# Recognition of an Imm33 domain protein by a nanobody

The target, an Imm33 immunity protein domain-containing protein from Pseudomonadota: MLNPKIFSLPEEELPVKDVPQGYAIVSDQVAKEGMPIRFLYREEPDAAFPPDSGWRMFSGFEDDDYADNADNFHFYSLQRMANYQPAIAKLLHSPTGSVFEQDLHQPDFVAVSDWEIPQE

The starting binder, a 119-residue nanobody: EVQLQESGGGLVQAGGSLRLSCAASGRSSITGAVGWFRQAPGKEREFVAEIRSIFSRTYYADSVKGRFTISRDNAKNTVYLQMNSLKPEDTAVYYCAAFTPEDLEWAYWGQGTQVTVSS

In silico complex, binder last:
Amino acid sequence: MLNPKIFSLPEEELPVKDVPQGYAIVSDQVAKEGMPIRFLYREEPDAAFPPDSGWRMFSGFEDDDYADNADNFHFYSLQRMANYQPAIAKLLHSPTGSVFEQDLHQPDFVAVSDWEIPQE
Amino acid sequence: EVQLQESGGGLVQAGGSLRLSCAASGRSSITGAVGWFRQAPGKEREFVAEIRSIFSRTYYADSVKGRFTISRDNAKNTVYLQMNSLKPEDTAVYYCAAFTPEDLEWAYWGQGTQVTVSS
């Protein structure tokens, strides 16, 4: 279940509260086009931006050219994203190195073990 | 607009293999995701497999997991469905479809290729 109206609410009015602090990098296909998050992973935060949680969130339909263009991605608080798509809220407590994807036929996320987060 | 053309269908005995191809033309690349669907006589169209753009992640219907493999060759703008250990219940017309970000749906469909698996 998605709640796109939460993008216009102040942070203090967001109903889901049990969420780690910080920001995620989110695909515009999710945040602007309204697609569900279907792929997300947590890498080491960017030390140049201390609020970065390390979470990166995608619709799953970004091709290589789209994903390589930084203008297609923006920061959003973890609280905002968990209110947008409550199904991810408990996943956001997972440690660096975690990778999750959503099945085509079920709302549940599964842990991914056959893909490695790129190291920088 | 994207145009999709399936090929590789045919008659095969149970236990055999076939490889289907989905070639895209029109706009220069398959974007978003490509999926395979199938429809047996008297049944509704059902999902078979999908390959998404992001990291080439693949997804399969439970009925084909472990037997079918979807893959993509970007240089040829073509998606493949390798079908192994075929069963009579795999008999159907197989369609490829493209999900595009502009349309946010499975907007383009091929005309289908027949796969018949005999006992």
């Amino acid at each position: 279940m998605l709640n796109p109206k939460i993008f216009s609410l102040p942070e203090e009015e967001l109903p889901v509260k049990d969420v780690p602090q910080g920001y995620a990098i989110v695909s515009d296909q999710v945040a602007k086009e309204g697609m569900p998050i279907r792929f997300l992973y947590r890498e080491e935060p960017d030390a140049a931006f201390p609020p970065d949680s390390g979470w990166r969130m995608f619709s799953g339909f970004e091709d290589d050219d789209y994903a390589d263009n930084a203008d297609n991605f923006h920061f959003y608080s973890l609280q905002r994203m968990a209110n947008y798509q409550p199904a991810i809220a408990k996943l956001l407590h997972s440690p660096t190195g975690s990778v999750f994807e959503q099945d085509l036929h079920q709302p549940d996320f599964v842990a991914v073990s056959d893909w490695e987060i790129p190291q920088e | 607009e994207v145009q999709l053309q399936e090929s590789g269908g045919g008659l095969v005995q149970a236990g055999g293999s076939l490889r289907l191809s989905c070639a895209a033309s029109g706009r220069s690349s398959i974007t978003g995701a490509v999926g395979w669907f199938r429809q047996a006589p008297g049944k509704e169209r059902e999902f078979v497999a999908e390959i998404r753009s992001i990291f080439s992640r693949t997804y399969y219907a439970d009925s084909v997991k472990g037997r079918f493999t979807i893959s993509r060759d970007n240089a040829k703008n073509t998606v493949y469905l390798q079908m192994n250990s075929l069963k009579p219940e795999d008999t159907a017309v197989y369609y490829c479809a493209a999900f595009t970000p502009e349309d946010l749906e499975w907007a383009y469909w091929g005309q289908g290729t027949q796969v018949t698996v005999s006992s």

The site combined aromatic residues on the target's strands (Phe39, Tyr41, Phe58) with loops bearing Phe61, Leu104, His105 and Trp115. Acidic side chains, including Glu101, Asp103 and Asp114, lay among them. The nanobody approached mainly through CDR2, the second of its three binding loops. Residues are numbered sequentially along each chain, not by an antibody scheme.

Every structure and binding verdict here came from computation, not measurement. Each variant was compared with the baseline, the best design up to that point, and its replacements were carried forward only if it did better.

## 1. A33L, I54L and F99Y

By the model's reckoning, the variant with A33L, I54L and F99Y was a stronger binder than the starting design, and it became the baseline. Leu33 in CDR1 and Tyr99 in CDR3 kept their predecessors' contact with target Phe61 and also reached target Leu104. In CDR2, Leu54 preserved the packing on target Phe58 and Gly60 and the backbone hydrogen bond to Glu62. Fuller hydrophobic coverage may have helped, though no replacement could be credited individually.

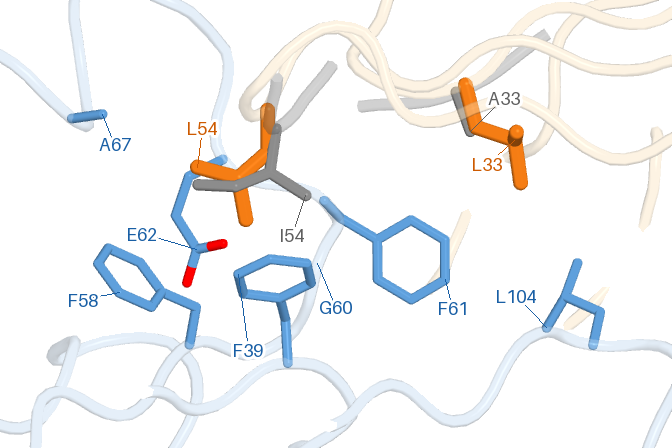
I54L and A33L near target Phe58, Gly60, Phe61 and Leu104, with old side chains in gray, new ones in orange and target residues in blue. Each close-up shows one of several predicted models, with close polar atoms joined by dashes; a bond that most other predictions lack is treated as absent in the text.

## 2. R52K

The predicted binding verdict on R52K was an improvement, and the replacement was kept. In CDR2, the arginine had merely rested against target Gly60, whereas the lysine formed salt bridges with target Glu101 and Asp103. The charge was unchanged, so its placement probably mattered. The gain came even though binder Glu50 now lay near the like-charged Asp103.

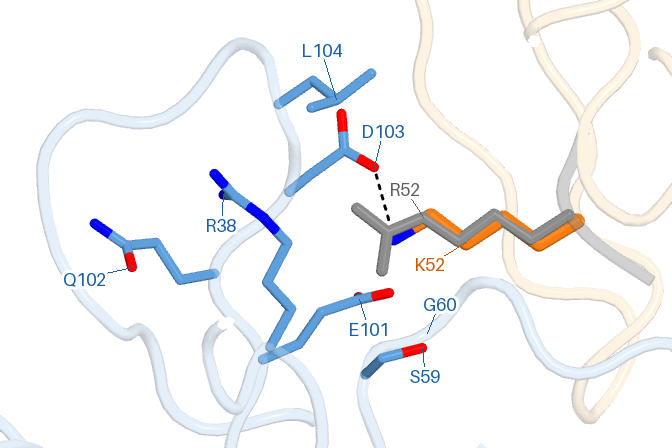
R52K with target Gly60, Glu101 and Asp103.

## 3. L54I

Put simply, L54I made the modelled binder hold the target less tightly. The restored isoleucine still touched target Phe58 and Gly60 and added Glu62, while binder Glu102 came near the like-charged target Glu33. That repulsion, or branching closer to the hydrogen-bonded backbone, may have been the cost.

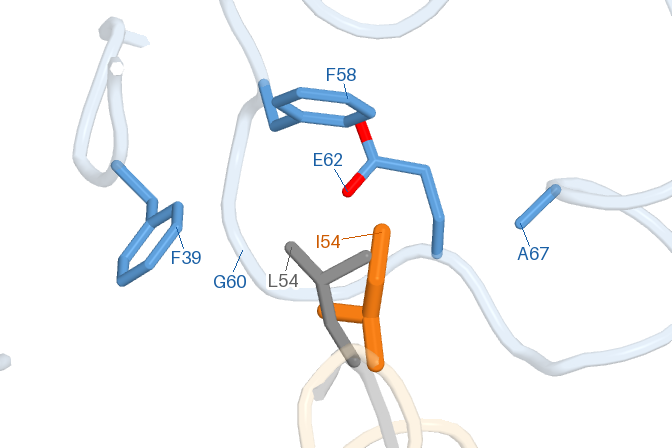
L54I with target Phe58, Gly60 and Glu62.

## 4. L54M

What L54M produced was weaker predicted binding. Methionine extended leucine's contacts to target Phe39 and Glu62, while neighboring Ser53 lost a hydrogen bond to target Asp64. As with isoleucine, touching more residues brought no benefit, suggesting that leucine's particular shape suited this spot.

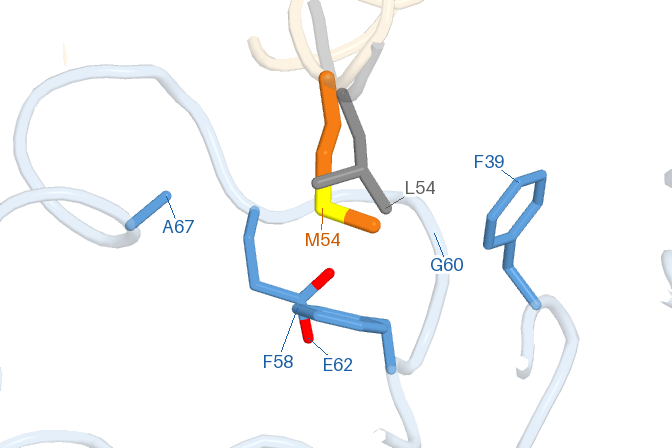
L54M with target Phe39, Phe58, Gly60 and Glu62.

## 5. L33Y and R57Y

For the variant with L33Y and R57Y, predicted binding deteriorated. Tyr33 packed against target Phe61 and Leu104. In CDR2, Arg57 had lain on target Phe39 and formed salt bridges with Glu101 and Asp114. Tyr57 spread onto Val112 and Trp115 and hydrogen-bonded to Asp114, but a neutral ring could not retain the ion pairs. Their loss was a plausible cause, although Tyr33 may have contributed.

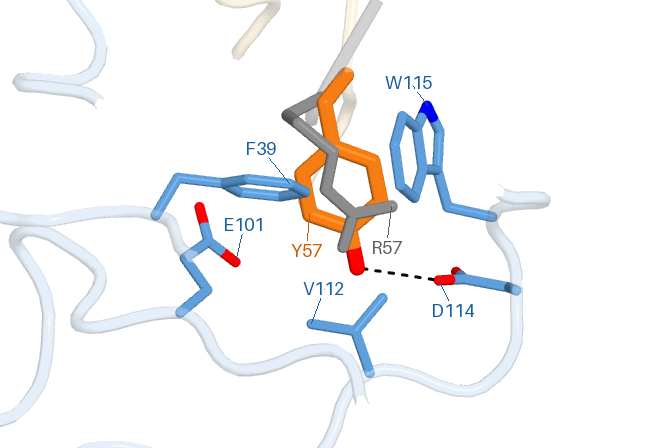
R57Y with target Phe39, Glu101, Val112, Asp114 and Trp115.

## 6. F55V and Y59F

Once the binder acquired F55V and Y59F, both in CDR2, the complex was expected to be far less stable. No reliable bound arrangement emerged. Phe55 had nestled among target Phe39, Tyr41, Phe58 and Trp115, a cluster that valine was probably too small to span. Tyr59, which had touched target His105, lost only its hydroxyl.

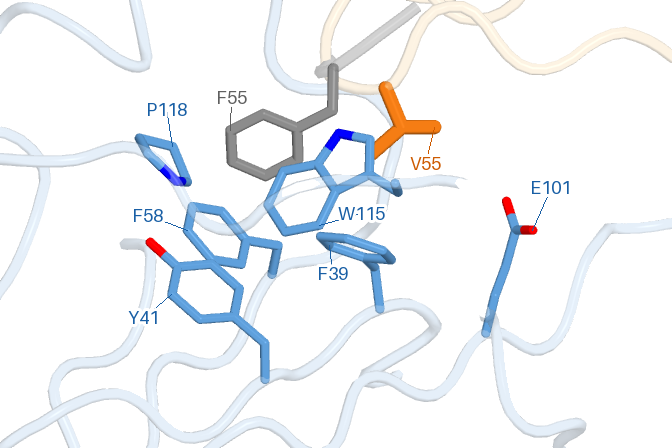
F55V with target Phe39, Tyr41, Phe58 and Trp115.

## 7. R57K

By the model's estimate, the R57K variant was a far weaker binder than the baseline, and it could not be placed confidently on the target. Positive charge alone was therefore insufficient. Arginine's longer reach and flat guanidinium group presumably let it engage target Glu101 and Asp114 together while lying against Phe39.

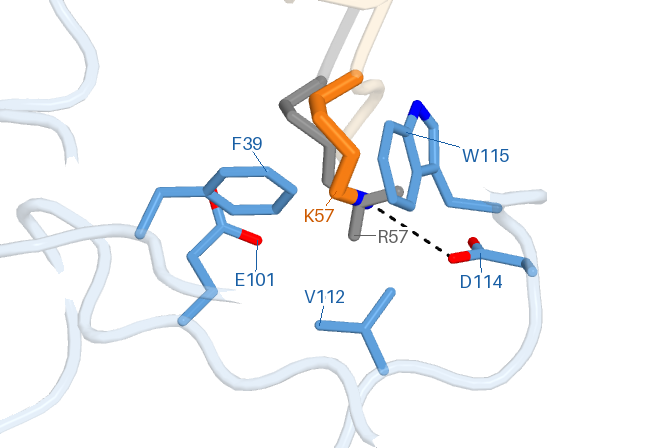
R57K with target Phe39, Glu101 and Asp114.

## 8. Y59F

With Y59F alone, predicted binding held about steady, and the baseline kept its tyrosine. Phenylalanine maintained the contact with target His105 and also touched Asp103. The hydroxyl thus appeared dispensable, which pointed to F55V as the main liability in variant 6.

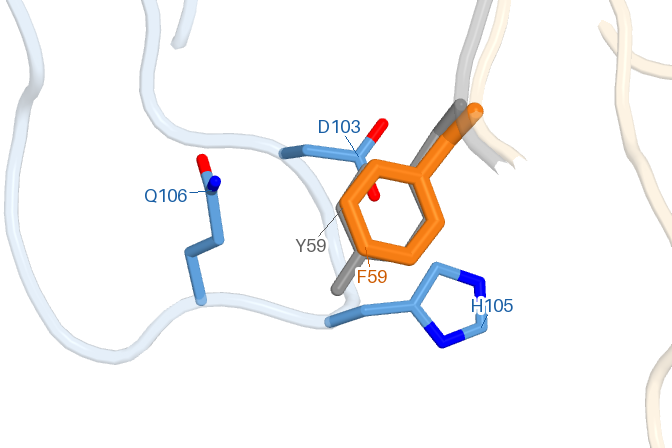
Y59F with target Asp103, His105 and Gln106.

## 9. L33V, R57K and P101S

Together, L33V, R57K and P101S made the binder adhere far less tightly in the prediction, leaving no dependable pose. Valine shortened the side chain facing target Phe61, and serine replaced a rigid CDR3 proline that had packed on target Met35 and Phe61. Because R57K had been as damaging by itself, the other two could not be judged.

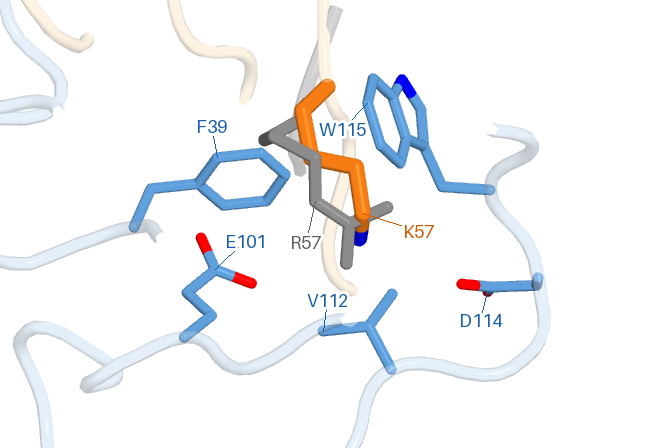
R57K with target Phe39, Glu101 and Asp114.

## 10. R57E

R57E yielded much weaker computed binding, with no credible placement on the target. It put a carboxylate where arginine had paired with target Glu101 and Asp114, most likely turning attraction into repulsion.

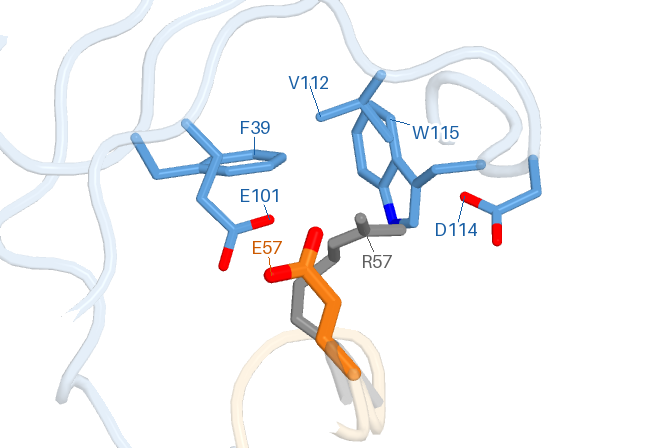
R57E with target Glu101, Asp114 and nearby Phe39.

## 11. I30G and G32N

For the variant with I30G and G32N, both in CDR1, predicted binding improved, and this became the baseline. Position 30 made no consistent target contact before or after. Gly32 had only grazed target Phe61 and Asp63, whereas Asn32 packed against Phe61 and hydrogen-bonded to its backbone. Binder Ser53 and Asn74 meanwhile gave up hydrogen bonds to target Asp64. The asparagine offered the more direct explanation, but Gly30 could have helped by relaxing the loop.

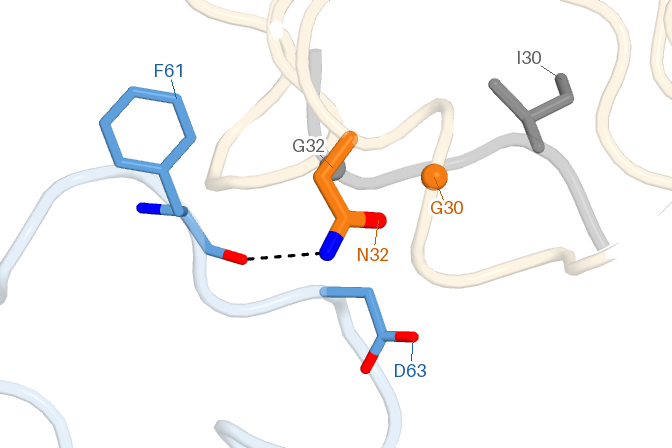
G32N and I30G with target Phe61 and Asp63.

## 12. S53R and Y59R

With S53R and Y59R in CDR2, the modelled complex was far less stable. Arg53 touched target Asp63, as serine had, without forming an ion pair. Arg59 gained a salt bridge to target Asp103 but dropped tyrosine's contact with Gln106. Binder Lys52 also lost its bridge to target Glu101, and framework Phe47 left target His105. The added cations may have disturbed an already well-matched arrangement.

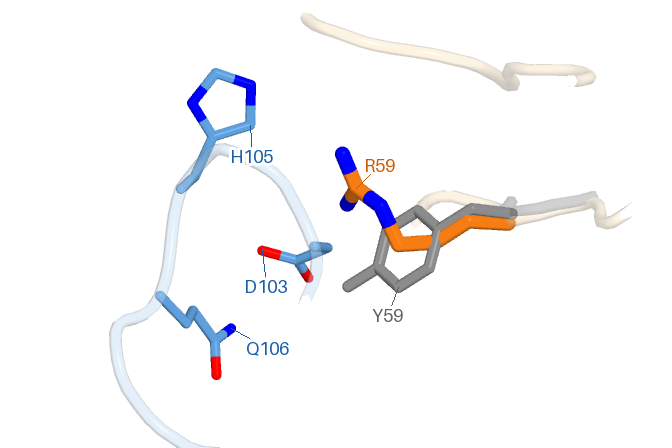
Y59R with target Asp103, His105 and Gln106.

## 13. K52N, R57Y and Y59N

The model reckoned the variant with K52N, R57Y and Y59N a much weaker binder than the baseline, and found no convincing pose for it. The replacements removed both cations serving target Glu101, Asp103 and Asp114, along with the ring beside His105. Tyr57 had still allowed a pose in variant 5, so the losses probably compounded.

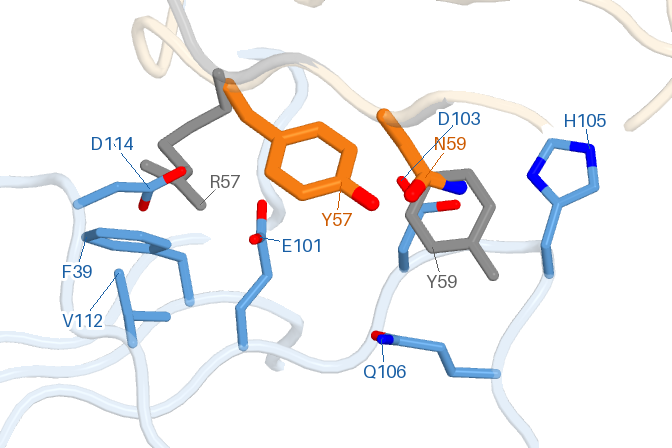
R57Y and Y59N, laid onto the earlier design's pose, with target Glu101, Asp103, His105 and Asp114.

## 14. E50A, L54E and F55H

The computed verdict on E50A, L54E and F55H was far worse binding, with the bound position left uncertain. Alanine removed a CDR2 charge that had sat awkwardly near target Asp103. However, Glu54 brought a new one toward target Phe58 and Glu62, and His55 offered the aromatic cluster a more polar ring. Those mismatches could have hidden any benefit from Ala50.

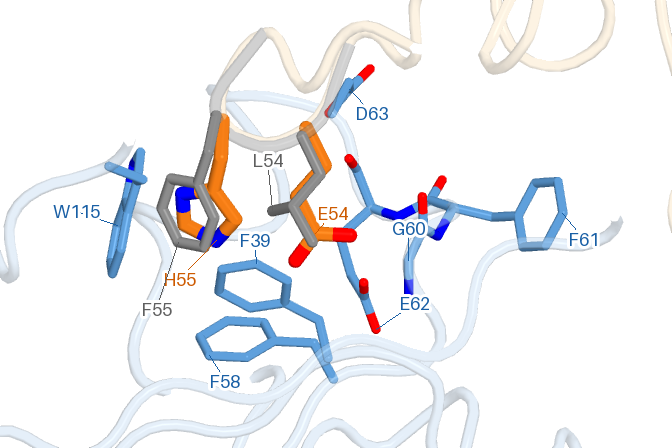
L54E and F55H, laid onto the earlier design's pose, with target Phe39, Phe58, Glu62 and Trp115.

## 15. N32G, E50D and R57M

In short, N32G, E50D and R57M loosened the binder's predicted grip. Gly32 surrendered the hydrogen bond to target Phe61 and scarcely reached that residue. Met57 stayed on target Phe39 but lacked the salt bridges. Asp50 gained a hydrogen bond to target His105 while remaining near Asp103, apparently too little compensation. Why methionine permitted a pose when lysine had not was unclear from the contacts.

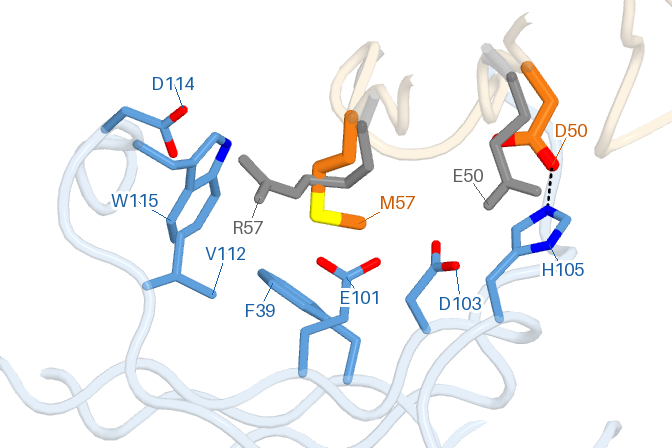
R57M and E50D with target Phe39, Glu101, Asp103, His105 and Asp114.

## 16. L33Q and S53T

What L33Q and S53T produced in the model was far weaker binding. Gln33 kept leucine's contact with target Phe61 but not with Leu104, and Thr53 touched Phe61 as well as Asp63. Binder Asn32 lost its hold on Phe61, and Lys52 its salt bridge to target Glu101. A polar amide on a hydrophobic patch, or an extra methyl crowding the loops, may have displaced these neighbors.

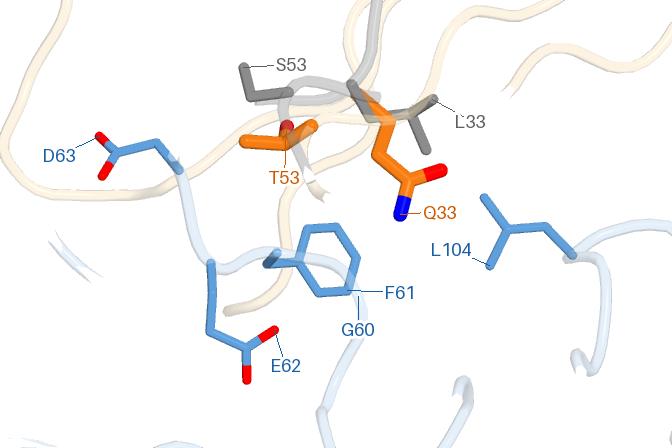
S53T and L33Q with target Phe61, Asp63 and Leu104.

## 17. N32V and R57I

For the variant with N32V and R57I, expected binding deteriorated sharply, and no trustworthy complex was obtained. Valine had no amide to offer the backbone of target Phe61, and isoleucine no charge for Glu101 and Asp114. Either loss could have mattered, though earlier variants cast particular suspicion on the missing arginine.

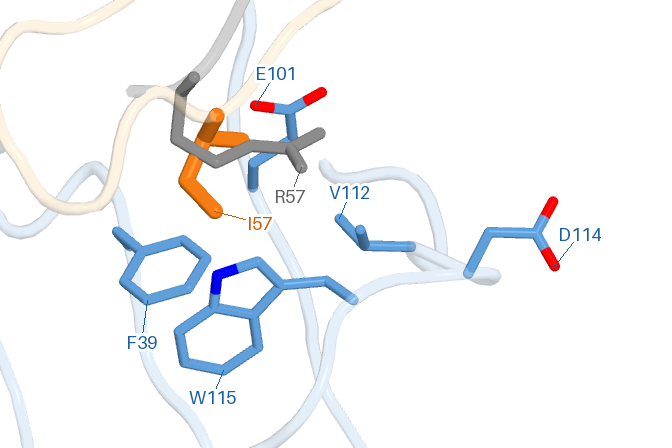
R57I with target Phe39, Glu101 and Asp114.

## 18. Y99L

When the binder acquired Y99L, the complex was predicted to be about as stable as before, and tyrosine was retained. Leucine covered the same target residues, Phe61 and Leu104. The binder's own Leu104 also moved onto that pair, while Leu33 lost touch with target Leu104 and Pro101 with target Met35. This CDR3 position seemed to accept hydrophobic bulk with or without a ring.

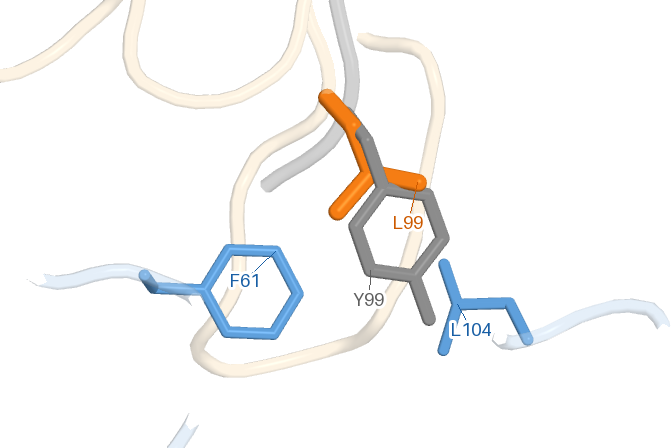
Y99L with target Phe61 and Leu104.

## 19. F55H

By the model's reckoning, the F55H variant was a far weaker binder than the baseline. Histidine still met target Phe39 and Trp115 but lost Tyr41 and Phe58. Like the valine variant, it suggested that this cluster needed a large, nonpolar side chain, and that aromaticity alone would not do.

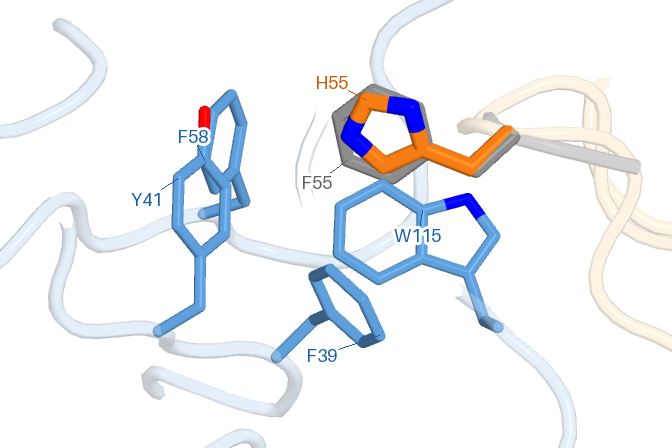
F55H with target Phe39, Tyr41, Phe58 and Trp115.

## The resulting design

The best design was variant 11, which carried I30G, G32N, A33L, R52K, I54L and F99Y. It had a confidently modelled interface and was predicted to bind far better than the starting nanobody.

Its sequence: EVQLQESGGGLVQAGGSLRLSCAASGRSSGTNLVGWFRQAPGKEREFVAEIKSLFSRTYYADSVKGRFTISRDNAKNTVYLQMNSLKPEDTAVYYCAAYTPEDLEWAYWGQGTQVTVSS

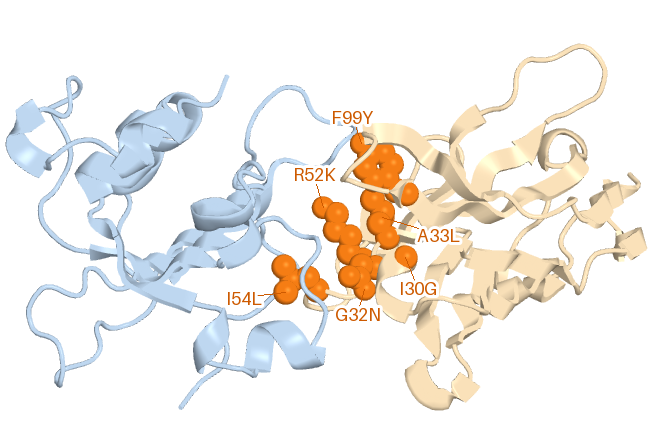
The whole final complex, with the target in pale blue, the binder in pale orange and side chains that differ from the start as orange spheres.

## What the target asked of a binder

The predictions favored a CDR2 that combined close hydrophobic fit with precisely placed cations. Phe55 filled the cluster of target Phe39, Tyr41, Phe58 and Trp115, and Leu54 suited the adjoining surface better than isoleucine or methionine. Lys52 paired with target Glu101 and Asp103, and Arg57 with Glu101 and Asp114. The two cations were not interchangeable: lysine did better at 52, and arginine far better at 57.

Around target Phe61 and Leu104, the favored design offered Leu33 and a hydrophobic residue at 99, either tyrosine or leucine, with Asn32 hydrogen-bonding to the Phe61 backbone. The support for Leu33 and Asn32 came only from combined replacements. At 59, tyrosine and phenylalanine served about equally beside target His105.

The predictions argued most clearly against replacing Arg57 or putting a smaller or more polar residue at 55. Enlarging Ser53 and adding cations at 53 and 59 also fared poorly, though only in combinations. Extra contacts were no guarantee of better predicted binding, especially when they came at the expense of established salt bridges.